Mutating a nanobody against a Bacteroidota aldehyde-activating protein

Target, the aldehyde-activating protein: MNLEKCKCQNLPIDYSNFDSENFVGIDKTNGRFGEVTIRHCKNCNSFWIRYFVEYESFSESGRWFTGIIKENDIKEITPENSVEYIRSLDWYFYGGSYFRTTGKKGHGRVRVDL

Starting nanobody (both chains numbered sequentially): QVQLVESGGGSAQPGGSLRLSCAVSGSTSGIRRMGWFRQAPGKQRELVARIFVAGNVENYADSVKGRFTISRDNGWNTVYLQSNSLKPEDSAVYYCNVLRQDQPESEEYLYWGQGTQVTVSS

Here is the predicted structure of the unmutated complex.
């Protein structure tokens, strides 16, 4: 167990910890067009899945979810399974105008729908 | 912090074409989406077309698919809407929209232009 956490796990999330962000795709489930990316932390070499949804027609509808991808799971992630993947993690970070926070730790249900 | 100026609207005959432009200025770093919406009198504003900057993915309303094309310049300073095979039903005020975030986890900001009128004669 690593008792020293990487600073990429500090809130609010510091974008400068990440040296790449690869696009996985758009999750069209329920018409939400969630943007799915995978980021790499340059400090600890962890990979982070990120899910972002926003509805341009509604104010304060933006929300994001991000968590550390386990071991060799990167190849298994698709836009359509990404919400369930994040739900399965021991924890994830979430935030955005919908939740009125720049970041909190969560677990379980990933609230991507309005 | 972001200003959007639409241009290229005007009158067209059915079957004609118009090219709309949206100039984007101000704090343009962190743009995540660009798009076009429209609003006809007595109707709600509706999506026409948008680009998701990540992956450069285009999305169109069913009513314009195959007739309209969204595009942008390399620097994301201008977004375009090429509107072909125009119909009277396309008459509306067209709005440019930009979604911006300082960082992917920060607050999102939505910016709207003032709109440009498109009128297709019946």
């Amino acid at each position: 167990m690593n008792l020293e956490k990487c600073k990429c796990q500090n809130l609010p999330i510091d974008y400068s910890n990440f040296d790449s962000e690869n696009f996985v795709g758009i999750d069209k489930t329920n018409g939400r067009f969630g943007e799915v990316t995978i980021r790499h932390c340059k400090n600890c070499n962890s990979f982070w899945i990120r899910y972002f949804v926003e509805y341009e027609s509604f104010s304060e509808s933006g929300r994001w979810f991000t968590g550390i991808i386990k071991e060799n799971d990167i190849k298994e992630i698709t836009p359509e399974n990404s919400v369930e993947y994040i739900r399965s993690l021991d924890w994830y970070f979430y935030g955005g105008s919908y939740f009125r926070t720049t970041g909190k730790k969560g677990h379980g249900r990933v609230r991507v729908d309005l | 912090q972001v200003q959007l100026v639409e241009s290229g609207g005007g009158s067209a005959q059915p079957g004609g074409s118009l090219r709309l432009s949206c100039a984007v200025s101000g704090s343009t770093s962190g743009i995540r989406r660009m798009g076009w919406f429209r609003q006809a009198p007595g109707k709600q504003r509706e999506l026409v077309a948008r680009i998701f900057v990540a992956g450069n993915v285009e999305n169109y309303a069913d009513s314009v698919k195959g007739r309209f094309t969204i595009s942008r310049d390399n620097g994301w300073n201008t977004v375009y809407l090429q509107s072909n095979s125009l119909k009277p039903e396309d008459s509306a005020v067209y709005y440019c929209n930009v979604l911006r975030q300082d960082q992917p986890e920060s607050e999102e900001y939505l910016y709207w232009g003032q709109g440009t009128q498109v009128t297709v004669s019946s």

Each effect reported here rests on a calculated assessment of a predicted interface, so neither structures nor outcomes were measured.

1. The predicted grip of the R33Y+R50K+V57S variant on the target loosened sharply. In the starting binder, R33 (CDR1) formed salt bridges with target E35 and E56, R50 (CDR2) also paired with E56, and V57 (CDR2) rested against target F23 and I26. The variant could not be placed reliably. Losing charge pairing and hydrophobic cover together was a plausible cause, and the starting design remained the running best.

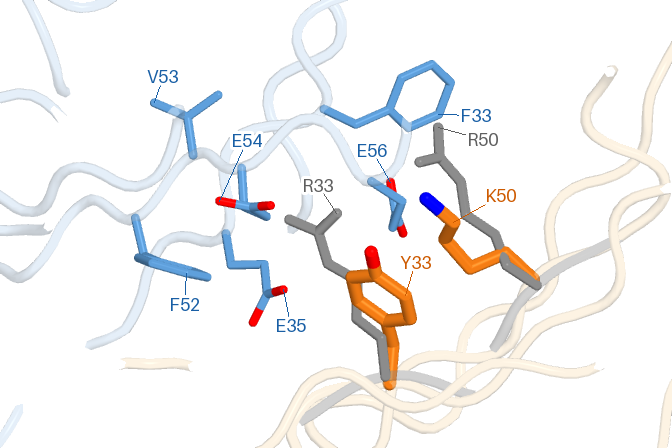
R33Y and R50K overlaid on the earlier pose near target E35, E54 and E56, with old side chains gray, new ones orange and target residues blue. Dashes in these pictures mark polar contacts in a single prediction; a bond that most other predictions lack is treated as absent in the text.

2. F52I+Q101L+E105A was predicted to weaken binding greatly. The binder's F52 (CDR2) had covered target I26, F33 and E35. In CDR3, Q101 had touched the target's own F52, and E105 had formed a salt bridge with target R39. No trustworthy complex emerged, so I could not tell whether the lost ring, the lost charge or the new leucine mattered most.

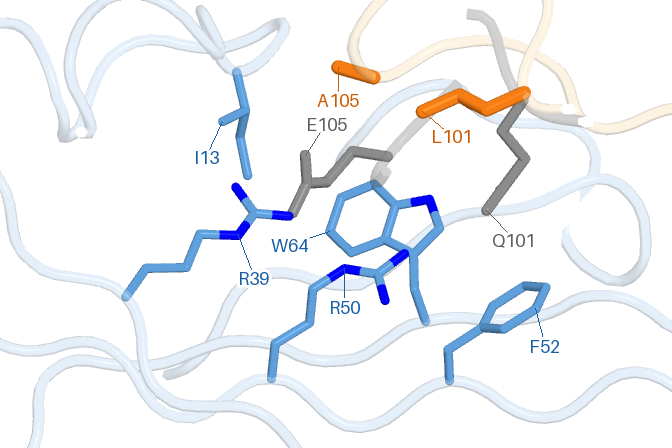
E105A and Q101L overlaid on the earlier pose, with target I13, R39, F52 and W64.

3. Modeling suggested that R32D, versus the running best, loosened binding a great deal. Binder R32 in CDR1 had paired with target E35 while sitting near the like-charged target R50. The variant had no dependable pose, but aspartate presumably turned the attraction to E35 into repulsion, outweighing any relief near R50.

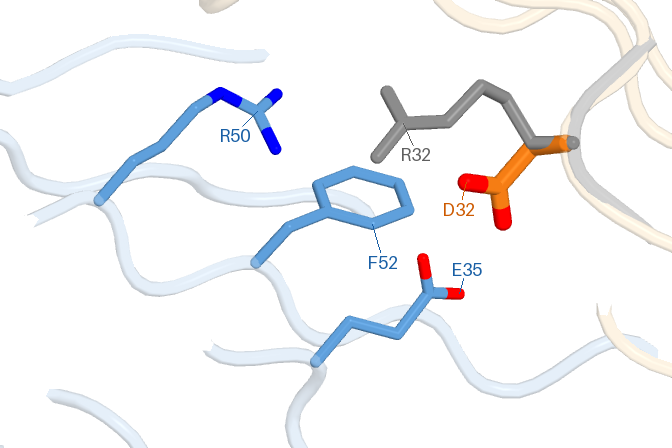
R32D overlaid on the earlier pose, with target E35, R50 and F52.

4. The R32Y+R33K+S106A variant's affinity was estimated to be lower than that of the running best. Binder Y32 leaned on target F52 instead of pairing with E35. K33 bridged to target E54 and E56 but lost arginine's links to E35 and the E54 backbone, and A106 in CDR3 gave up a marginal touch on target W64. Leaving E35 without either salt bridge may have been the main cost.

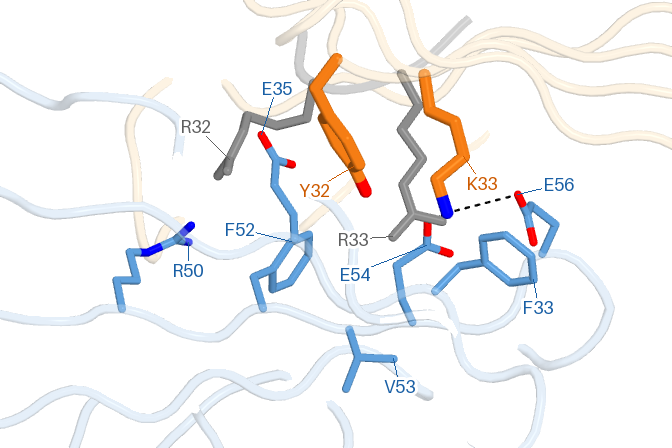
R33K and R32Y with target E35, F52, E54 and E56.

5. N59S+Q101T+L110I was flagged with a large drop in predicted affinity. Binder N59 (CDR2) had lain against target F33, while Q101 and L110 (CDR3) had met target F52 and E56. These mutations looked mild, though shorter or beta-branched side chains can spoil a close fit. The variant's placement was too uncertain to confirm that.

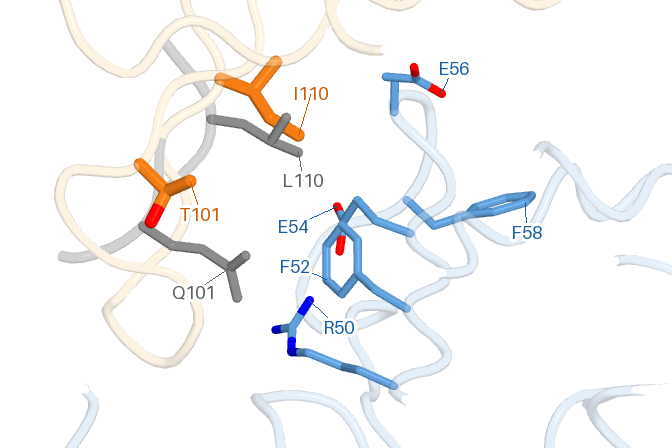
L110I and Q101T with target F52, E54, E56 and F58.

6. N97M in the binder likely made it a far better binder than the running best, going by the prediction. At the base of CDR3, asparagine had only grazed target E56, whereas methionine settled against it. The longer, flexible side chain probably filled space beside the glutamate, whose charge was already met by binder R33 and R50. This became the running best.

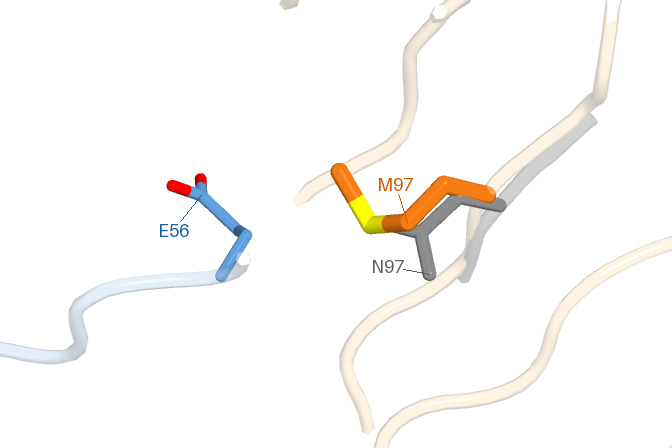
N97M with target E56.

7. The modeled grip of the R33L+V57S+S106T variant loosened sharply. Leucine could not supply binder R33's salt bridges to target E35 and E56, and serine offered less surface than V57 to target F23 and I26. S106 had merely brushed target Y15. No reliable pose was found, and since variant 1 had also combined V57S with loss of R33, those two effects stayed entangled.

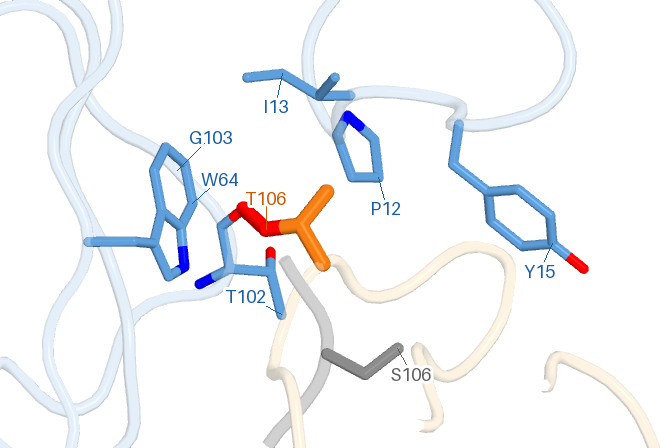
S106T with target P12, I13, Y15 and W64.

8. R33H+L99R+S106P was computed to weaken binding. Binder H33 managed only a hydrogen bond to target E56, replacing two salt bridges and a backbone bond. In CDR3, R99 formed a salt bridge with target E54 but gave up leucine's contact with target F52, and P106 hardly reached target R50. The binder also shifted, taking V57 away from target F23. The new charge pair apparently did not cover these losses.

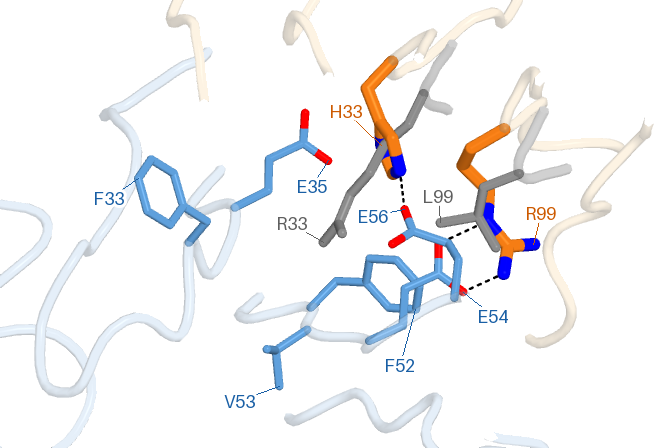
R33H and L99R with target E35, F52, E54 and E56.

9. The modeled complex suggested that V57I+Q103R+E105L tightened binding versus the running best. Binder I57 kept target F23 but not I26, and R103 (CDR3) lay against target Y15 as glutamine had. E105 had by then been touching target I13, Y15 and W64 and pairing with target R39 and R50, whereas L105 touched only target P12.

In exchange, binder P104 gained a backbone-to-backbone hydrogen bond with Y15, S106 hydrogen-bonded to those two target arginines, and E108 no longer sat near the like-charged target E54. A better-seated CDR3 could explain the gain despite the lost salt bridges. All three mutations were carried forward.

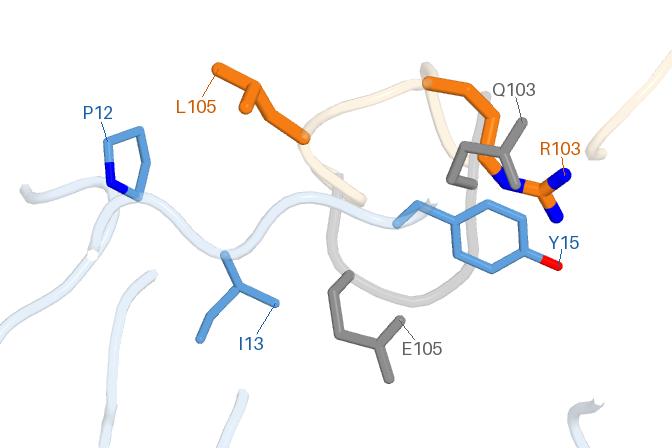
E105L and Q103R with target P12, I13 and Y15, the old binder overlaid on the new pose.

10. The E108K variant's affinity was estimated to be below that of the running best. Binder E108 in CDR3 had formed a salt bridge with target R50 and touched target F52, while lysine found no lasting partner. The loop also lost its contacts from P104 to target Y15, L105 to P12 and S106 to R39. The glutamate seemed to anchor the loop at a positive spot on the target.

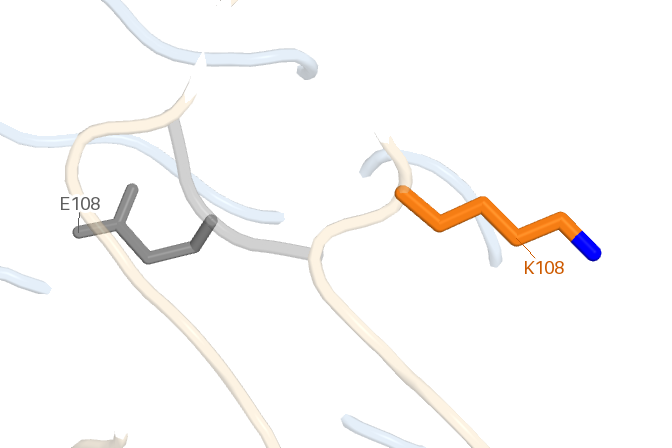
E108K, with the old binder overlaid on the new pose and no target residue near enough to draw.

11. R50K+A54G+E107T came back with predicted affinity far down. Binder K50 kept the salt bridge to target E56 but lost arginine's contact with target F33. G54 (CDR2), lacking alanine's methyl group, scarcely reached target F23. T107 (CDR3) lost glutamate's hydrogen bond to target W64 and its contact with T102, and the nearby P104 and S106 each lost a hydrogen bond. Several modest losses may have added up.

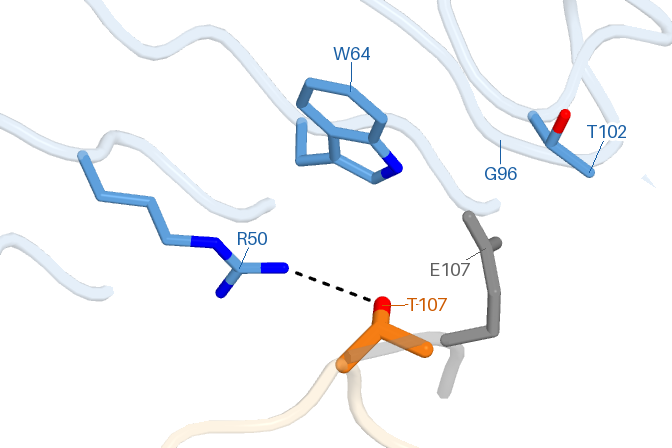
E107T with target R50, W64, G96 and T102.

12. R32K+F52W+L99G gave what was likely a poorer binder than the running best in the model. Binder R32 had by now paired with target E21, and lysine preserved that. W52 still covered target I26 and F33 but no longer E35, and G99 abandoned target F52 and E54. Removing the leucine side chain was a reasonable suspect, though it was never tested alone.

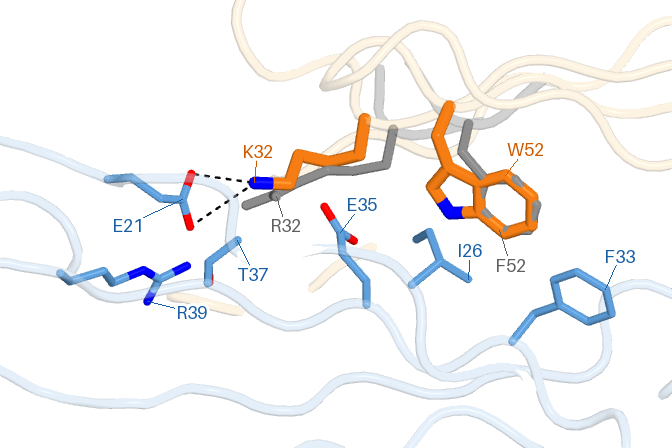
F52W and R32K with target E21, I26, F33 and E35.

13. The computed grip of the R33H+P104I+E107Q variant loosened greatly. Binder H33 again offered just a hydrogen bond to target E56. In CDR3, I104 lost proline's backbone bond to target Y15 and only skimmed that stretch, while Q107 let go of target W64 and T102. Binder S106 and E108 also lost their bonds to the target arginines, suggesting that both CDR1 and CDR3 had been weakened.

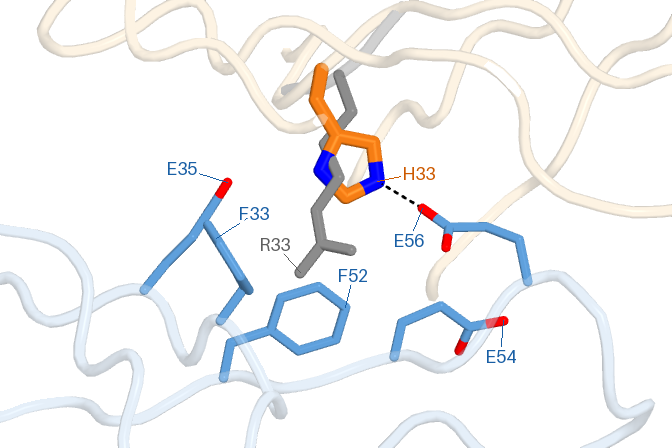
R33H with target E35, E54 and E56.

14. L105M was predicted to leave binding essentially unchanged. Methionine in the binder kept leucine's contact with target P12 and added D14, so one aliphatic side chain seemed about as useful as the other here. The running best kept its leucine.

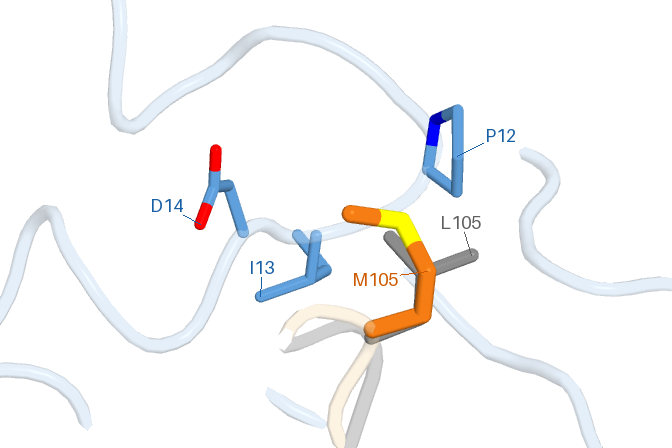
L105M with target P12, I13 and D14.

15. Modeling suggested that R50Y loosened binding severely compared with the running best. Binder R50 had both lain against target F33 and paired with target E56. Tyrosine might suit the ring but could not provide the charge, and its rigid bulk may not have fitted. With no credible pose for the variant, that remained an inference.

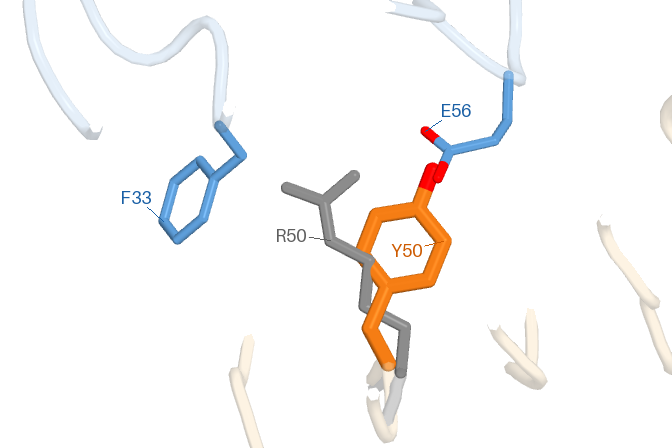
R50Y overlaid on the earlier pose, with target F33 and E56.

16. The L99I+L105F+S106G variant's affinity was estimated to be higher than that of the running best. Binder I99 kept leucine's contacts with target F52 and E54. F105 left target P12 and nestled among target Y15, F18, D19, S20, E21 and R39, with a backbone hydrogen bond to R39. G106 gave up serine's hydrogen bonds, and P104 lost its bond to Y15. The ring's broad contact probably outweighed those losses, perhaps helped by glycine's flexibility. All three mutations entered the running best.

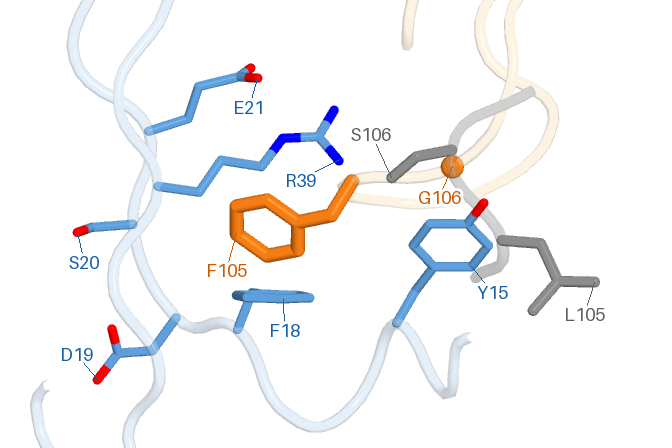
L105F and S106G with target Y15, F18, D19, S20, E21 and R39, the old binder overlaid on the new pose.

17. F105E was flagged with a steep fall in predicted affinity. Restoring the binder's original glutamate vacated most of the ring's site, and the residue lay against target I13, Y15 and W64 without a salt bridge. The pose shifted, separating binder R32 from target E21 and I99 from target F52. This supported the phenylalanine as an anchor in this version of the loop, and it was retained.

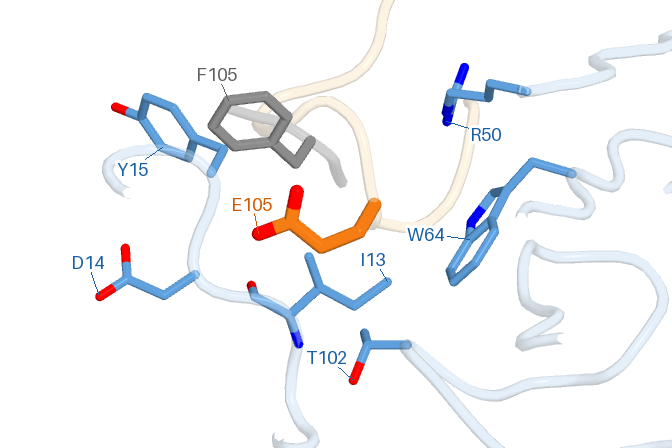
F105E with target I13, Y15, R50 and W64, the old binder overlaid on the new pose.

The overall best was variant 16, which differed from the start by V57I+N97M+L99I+Q103R+E105F+S106G. It was predicted to bind far better than the starting nanobody, with a confidently modeled interface.

Final sequence: QVQLVESGGGSAQPGGSLRLSCAVSGSTSGIRRMGWFRQAPGKQRELVARIFVAGNIENYADSVKGRFTISRDNGWNTVYLQSNSLKPEDSAVYYCMVIRQDRPFGEEYLYWGQGTQVTVSS

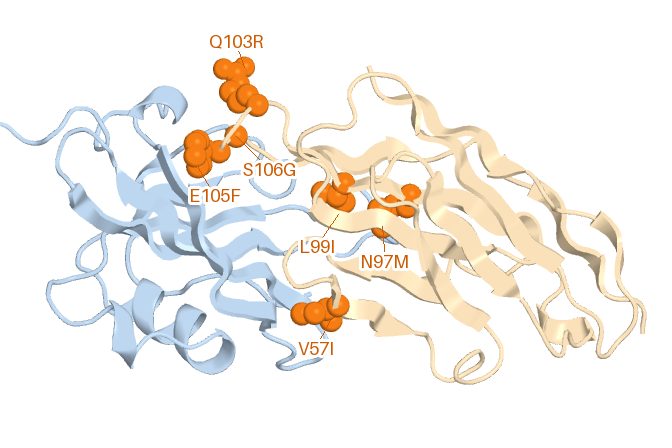
The whole final complex, with the target pale blue, the binder pale orange and side chains that differ from the start as orange spheres.

The predictions favored positive charge facing the target's acidic residues: binder R32 toward E21 and E35, R33 toward E35 and E56, and R50 toward E56. Around that same E56 they favored close nonpolar contact, most clearly from binder M97, alongside F37, L110 and W112. Elsewhere the preferred charge was negative, with binder E108 pairing with target R50.

They also favored an aromatic ring at binder 105, set among target Y15, the F18 to E21 stretch and R39. With less direct evidence, they supported binder F52 over target I26 and F33, nonpolar A54 and I57 against target F23, a branched aliphatic residue at 99 against target F52 and E54, and E107 against target W64.

The clearest things to avoid, according to the single-mutation predictions, were reversing the charge at binder 32 or 108, putting tyrosine at 50, and returning 105 to glutamate in the final loop. Every variant that replaced R33 or shortened 54, 57, 99 or 107 was also predicted to bind worse, although those changes always came with others.